# Fitting a helical minibinder to a SnoaL-like domain

This site on a SnoaL-like domain-containing protein from Flavobacteriaceae posed a mixed chemical problem: its strands carried hydrophobic side chains among charged ones, beside a loop and a helix. A binder had to cover nonpolar surface without stranding polar groups away from water.

Target sequence: MNSVKKITEELLDYLGKRDLNNLINLFSKNIEWEIPGNVKNVDWLGKRSSKDEIKKNFNMLWSATEPLSVRINKIFIEDDEAVIAGAFSTKMVKTNKRVDSIFFIHIVIKNQKIIKYTLLEDSYAVSEALI

Starting 64-residue minibinder: SNNMTPEERERRREYLRKENPETLEKMAAVMRGEVPGDLTEEERMEIFLGYAARHKEITDELNQ

Predicted structure:
């Protein structure tokens, strides 16, 4: 139980700092990664299954976005799962448009590594801000 | 589907575009404890994941 809380807190810390190397080390070698959305038009969305793919995904996302604010509203932990609920404001570098969304990160942890990671957000608003 | 007219397809998409943010709000309400009854933590996770699954289904359809 302490390990689930610790990993969740580390995940948030590394995401906020955009600390790619430490962030990637939290994930299992094989992972179910997903950010649902317009995968045809937005390169960082969709499913990934390896650390190398996820590393490229974060690089693309972070190159495309300028964070304006993040608020963490609630962290819910049950057994080997956690849900982080919050809200972000970010600016799309390509268009200079701002997107605001609530978000949820659902993780599943096994053997002290994240084996499933899902980010849920207002994907339509994100896609609209990119054009 | 192939049997849906362009107008029917657009109306369905408009409906789903409205429903999708509502699923996010329902997930937020579950996280805040704004659901009926005294839920166990396990039951609260199950309800959250149900809305999350619906959110994903809508998102996938809108992006076809």
């Amino acid at each position: 139980m302490n390990s689930v809380k610790k990993i969740t807190e580390e995940l948030l810390d590394y995401l906020g700092k955009r600390d790619l190397n430490n962030l990637i080390n939290l994930f299992s070698k094989n992972i179910e990664w997903e950010i649902p959305g317009n995968v045809k038009n937005v390169d960082w969305l969709g499913k990934r299954s390896s650390k190398d793919e996820i590393k490229k995904n974060f690089n693309m996302l972070w190159s495309a976005t300028e964070p304006l604010s993040v608020r963490i509203n609630k962290i819910f932990i049950e057994d080997d799962e956690a849900v982080i609920a919050g809200a972000f404001s970010t600016k799309m570098v390509k268009t200079n448009k701002r997107v605001d969304s609530i978000f949820f990160i659902h993780i599943v942890i096994k053997n002290q590594k994240i084996i499933k990671y899902t980010l849920l957000e207002d994907s339509y608003a994100v896609s609209e801000a990119l054009i | 589907s192939n049997n849906m007219t362009p107008e029917e397809r657009e109306r369905r998409r408009e409906y789903l575009r409205k429903e999708n943010p509502e699923t996010l709000e329902k997930m937020a309400a579950v996280m805040r404890g704004e659901v009926p009854g005294d839920l166990t933590e396990e039951e609260r996770m199950e309800i959250f994941l149900g809305y999350a699954a619906r959110h994903k289904e809508i998102t996938d359809e809108l992006n076809q």

All structures and binding outcomes here were computed, not measured. Each design was compared with the template, meaning the best design up to that point.

## Along the target's strands

Following E25R+E41R, predicted binding was reduced. Binder Arg41, in helix 2, still lay against target Phe76 and added a salt bridge to Glu78 and a hydrogen bond to the Ile77 backbone. In helix 1, position 25 only grazed target Ile102 either way, but binder Met31 lost target Lys74 and Ala85, which may have outweighed the new bonds.

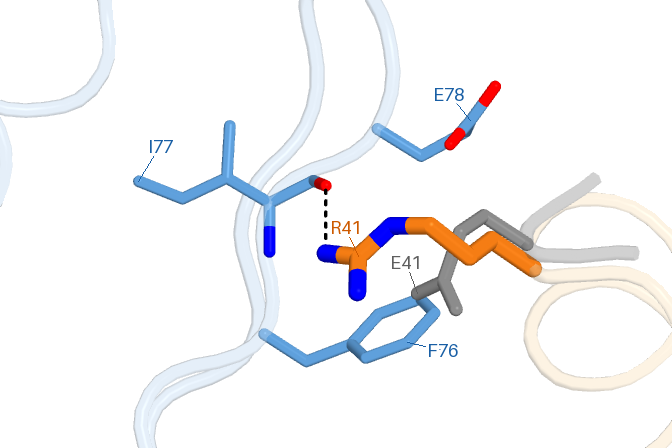
E41R near target Phe76, Ile77 and Glu78, with the old side chain gray, the new one orange and target residues blue. Throughout, dashed lines are the polar contacts of just the one model drawn; the text follows the consensus of the predictions, so the two can differ.

Modeling suggested that, upon H55Y, the binder roughly retained its affinity, so the mutation was not kept. Like histidine, this helix 2 tyrosine met target Leu120 and hydrogen-bonded to the Glu121 backbone. Its larger ring also reached target Pro36, without evident benefit.

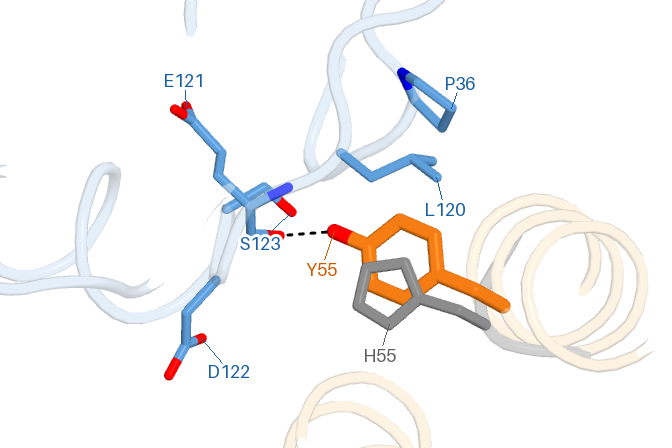
H55Y beside target Pro36, Leu120 and Glu121.

The L24A+M27K+E42A variant was modelled as a much weaker binder, and could not be placed reliably. Binder Leu24 had covered target Ile102, Phe104, Glu121 and Asp122, and binder Met27 had met Phe104 and Leu120, whereas binder Glu42 hardly reached the target. Shrinking one hydrophobic side chain and charging another plausibly undermined helix 1.

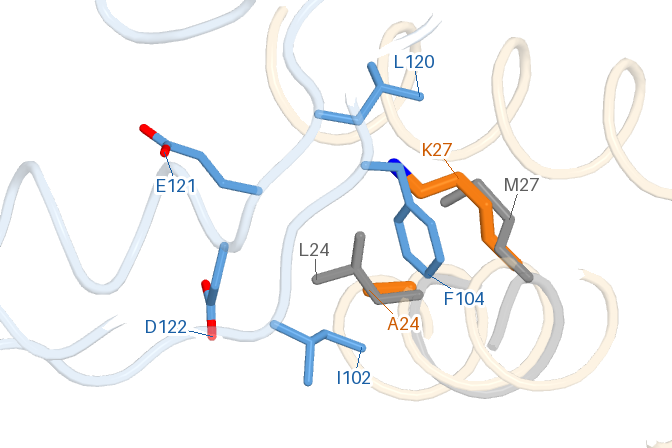
L24A and M27K overlaid on the earlier pose, near target Ile102, Phe104 and Leu120.

In predicted binding, L24R+F48G+L49M was a large step backward, again without a dependable pose. Binder Phe48 had rested on target Val83 and Phe104, and binder Leu49 on target His106. Glycine removed the ring and tends to destabilize helices, while arginine put charge in Leu24's place, so several causes were possible.

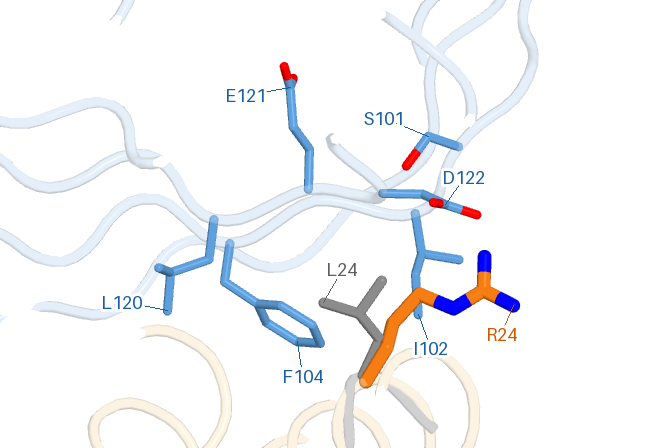
L24R overlaid on the earlier pose, near target Ile102, Phe104, Glu121 and Asp122.

## Around target Tyr124 and Phe76

The complex bearing N20F was predicted to be tighter, and this design became the template. Binder Asn20, in helix 1, had lacked a steady partner, whereas phenylalanine lay against target Asp122 and Tyr124. The ring probably helped by burying surface that asparagine had left uncovered.

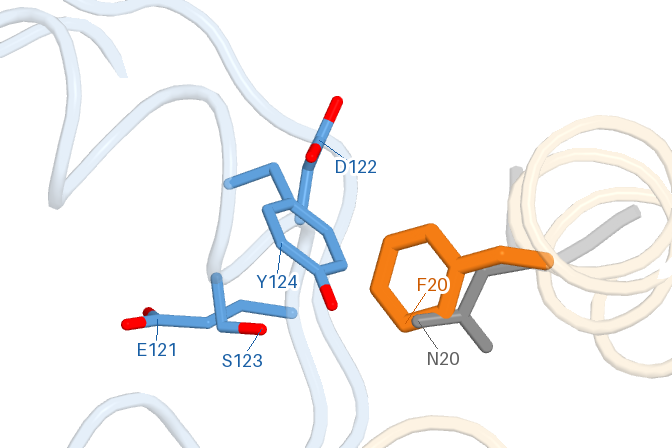
N20F beside target Asp122 and Tyr124.

Following M45L+H55Y, computed binding was enhanced, and both mutations were carried forward. Binder Leu45, in helix 2, kept target Phe76 and Glu81 but traded Val83 for Glu78, while binder Tyr55 added packing against target Pro36 and Glu121. Binder Thr59 also reached target Tyr124. H55Y had been neutral in the starting design, suggesting that Leu45 or the combination mattered, but M45L was never tried alone.

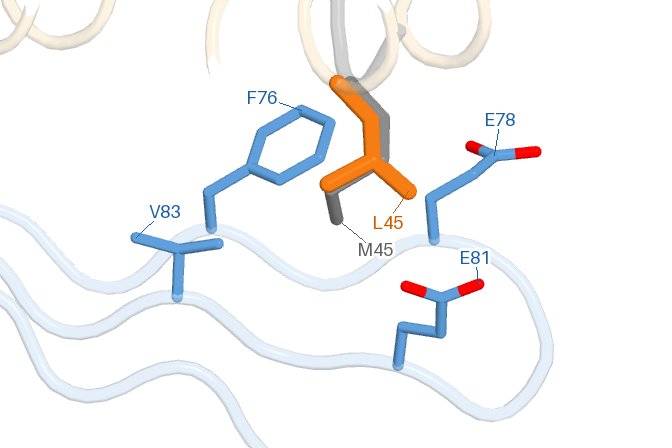
M45L among target Phe76, Glu78, Glu81 and Val83.

Modeling suggested that, upon F20Y, the binder lost affinity. The ring kept its packing, and tyrosine added hydrogen bonds to target Ser123 and the Glu121 backbone, but binder Thr59 lost target Tyr124. A hydroxyl must shed water to enter an interface, and the new bonds may not have repaid that cost.

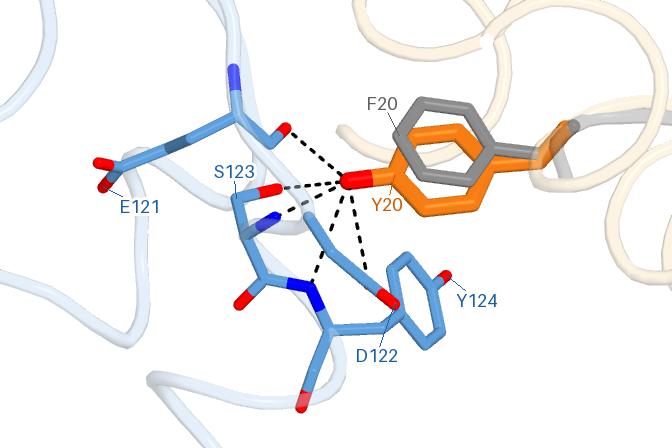
F20Y beside target Glu121, Asp122, Ser123 and Tyr124.

The R17L+T23V+L39P variant was modelled as a stronger binder and became the template. Binder Arg17, in helix 1, had no steady contact in the preceding template, whereas leucine settled against target Tyr124. That nonpolar contact was a plausible contributor. Binder positions 23 and 39 held no lasting contact before or after, though the valine or the loop proline could have influenced the fold.

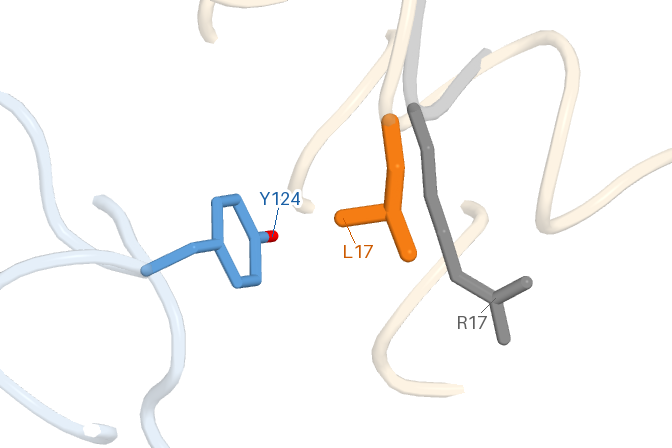
R17L beside target Tyr124.

## The central strands and their flanks

In predicted binding, L24I+L49E fell far behind the template, and the pose changed. Binder residue 24 left target Glu121 and Asp122 for His106, which binder Leu49 had covered, while Glu49 found no steady partner. Either the altered branching or the new charge could have spoiled the original fit.

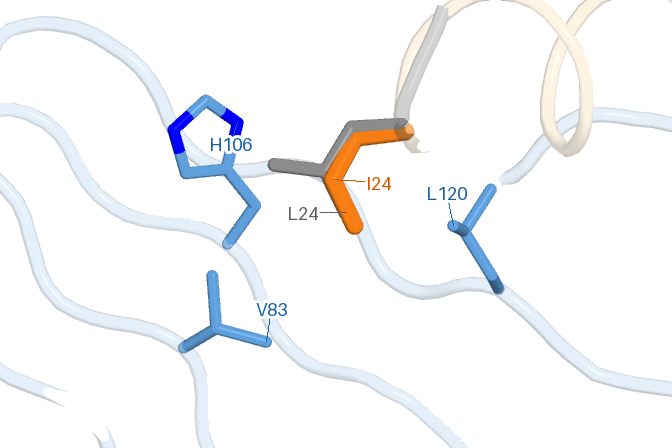
L24I near target Val83, His106 and Leu120, with the old binder overlaid on the new pose.

The complex bearing F48M+K56N was expected to be far looser, and no reliable arrangement emerged. Methionine replaced the flat ring that had covered target Val83 and Phe104. Asparagine removed the charge of binder Lys56, which had formed a salt bridge with target Glu34 and leaned on Pro36. Either loss may have mattered.

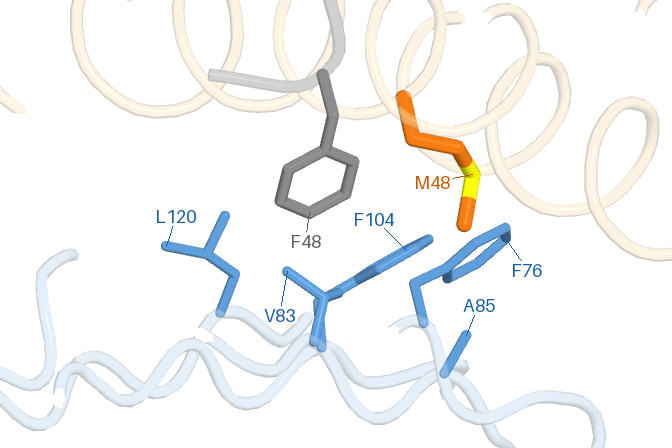
F48M near target Val83, Ala85 and Phe104.

Following F20Y on the newer template, predicted binding was again reduced. Tyrosine kept the ring contacts and hydrogen-bonded to the target backbone at Glu121 and Ser123, yet binder Thr59 once more lost target Tyr124. The repeat suggested that accommodating the hydroxyl disturbed nearby packing.

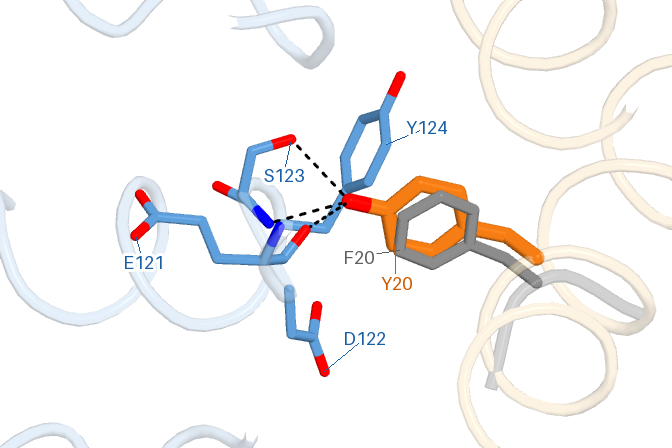
F20Y with target Glu121, Ser123 and Tyr124.

Modeling suggested that F20Y+E41R+L45F also cost affinity. Binder Arg41 replaced a like-charge approach to target Glu78 with a salt bridge, and binder Phe45 added target Val83. Binder Tyr20 bonded to the target Ser123 backbone, with the same Thr59 contact lost. F20Y had been unfavorable alone, so the effects of its companions remained unclear.

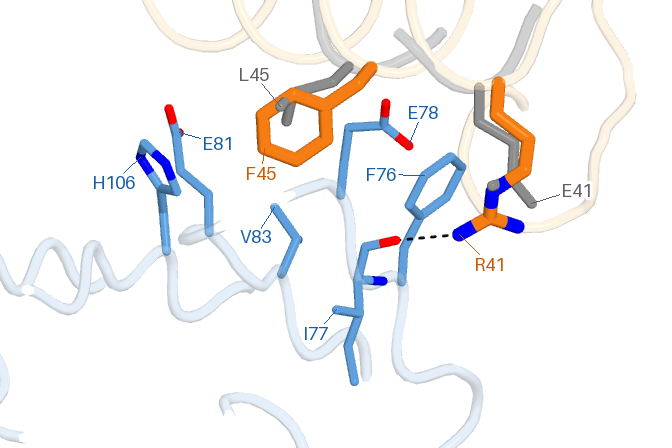
L45F and E41R near target Phe76, Glu78 and Val83.

The E41Q variant seemed about equal to the template in the model and was not adopted. Glutamine stayed on target Phe76 and hydrogen-bonded to Glu78, removing the like-charge pairing. Perhaps water already screened that repulsion, which would also fit the failure of both Arg41 designs to improve.

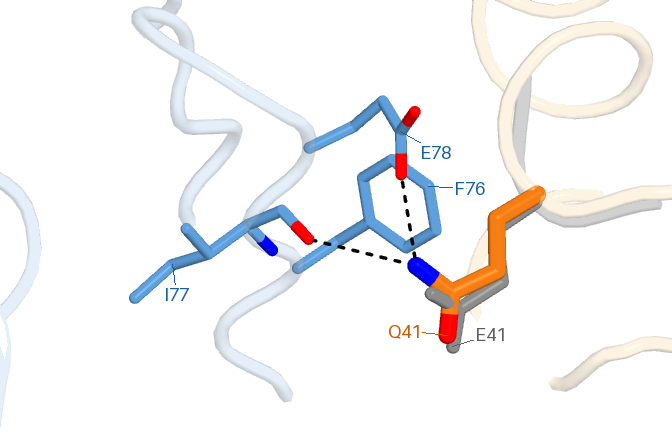
E41Q beside target Phe76, Ile77 and Glu78.

## Along the binder's helices

In predicted binding, L17V+N63F was a large step backward. The shorter binder Val17 lost target Tyr124. Binder Asn63, at the end of helix 2, had touched target Val39 and hydrogen-bonded with Gly37 and Lys40, whereas phenylalanine lay on target Phe76 instead. Losing the loop contacts, the Tyr124 packing or both could explain the drop.

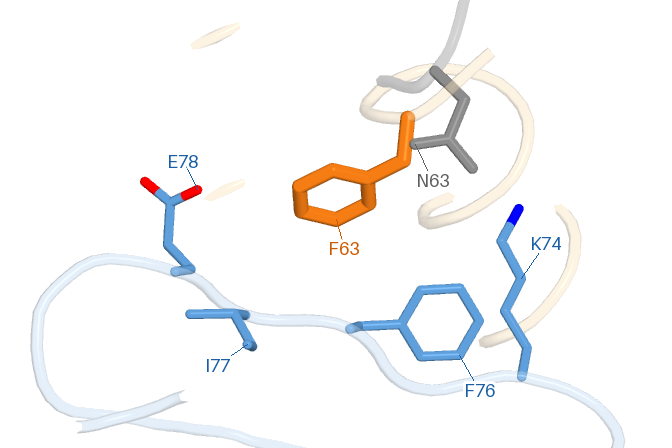
N63F near target Lys74 and Phe76, with the old binder overlaid on the new pose.

The complex bearing M31N+L45Q+T59L was predicted to be about as tight as the template, which stayed in place. The pose, however, was different. Binder residues 31 and 45 left the target Phe76 region to hydrogen-bond around Glu121, Asp122 and Ser123, while binder residue 59 moved from target Gly37 and Tyr124 to Lys74 and Phe76. The tie therefore did not show that the original interface tolerated these mutations.

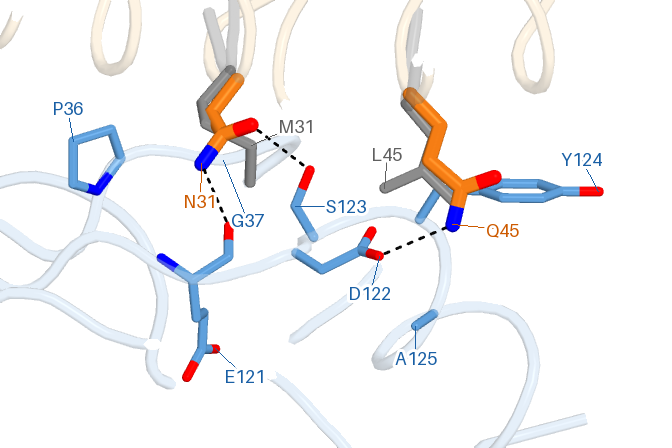
M31N and L45Q near target Pro36, Asp122 and Ser123, with the old binder overlaid on the new pose.

Following A52L+L62Y, computed binding was sharply reduced. In helix 2, Ala52 had grazed target Leu120 and Leu62 had rested on target Tyr124, but neither replacement held a steady contact. The pose shifted and binder Phe20 lost target Asp122 and Tyr124, suggesting that the added bulk did not fit.

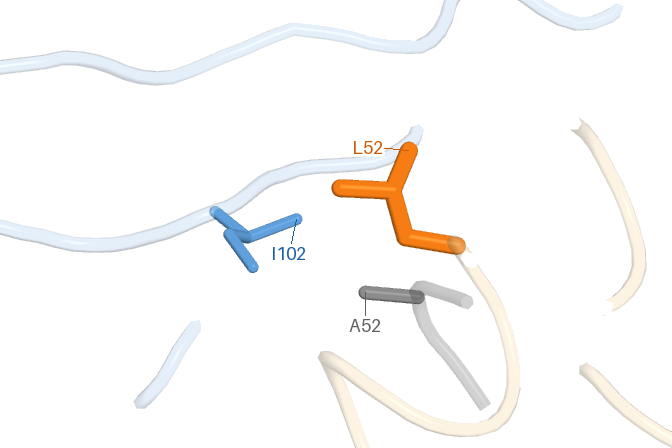
A52L near target Ile102, with the old binder overlaid on the new pose.

Modeling suggested a large loss of affinity upon L17N+F20L+M27P. Binder Asn17 and Pro27 still met target Tyr124 and Phe104, respectively, but binder Leu20 only skimmed target Ser123 and Tyr124. Lost aromatic packing, added polarity and a proline within helix 1 were all plausible causes.

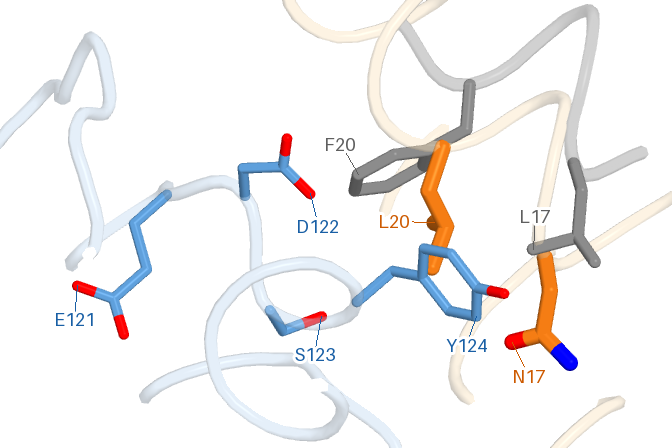
F20L and L17N beside target Asp122, Ser123 and Tyr124.

## The whole interface

The best design carried R17L+N20F+T23V+L39P+M45L+H55Y. It was predicted to bind far better than the start, with a confidently modelled interface.

Final sequence: SNNMTPEERERRREYLLKEFPEVLEKMAAVMRGEVPGDPTEEERLEIFLGYAARYKEITDELNQ

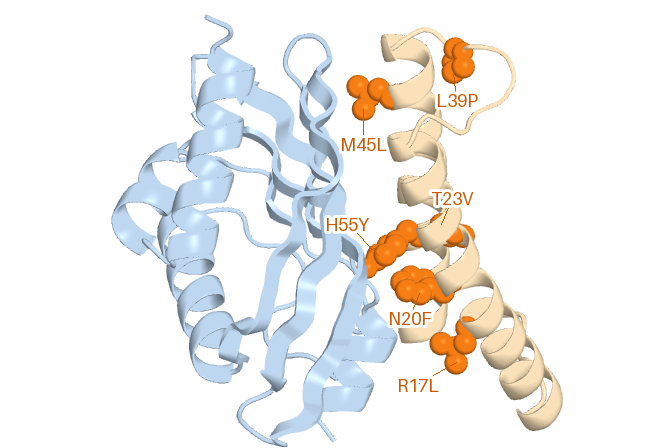
The final complex, with the target pale blue, the binder pale orange and side chains that differ from the start as orange spheres.

The predictions favored a hydrophobic binder face, with Met27, Met31, Leu45, Phe48 and Leu49 covering target Phe76, Val83, Phe104 and His106. Around target Asp122 and Tyr124, they favored phenylalanine at binder position 20, accompanied by leucines at 17, 24 and 62. The binder's polar anchors were Tyr55 and Asn63, bonding to the target backbone, and Lys56, paired with target Glu34. Apart from Phe20, these preferences rested mostly on contacts and combined mutations.

The predictions disfavored tyrosine at binder position 20, along with combinations that charged the hydrophobic face, removed the Phe48 ring, put proline in helix 1 or enlarged positions 52, 62 and 63. Extra hydrogen bonds or salt bridges were not enough to ensure a predicted gain.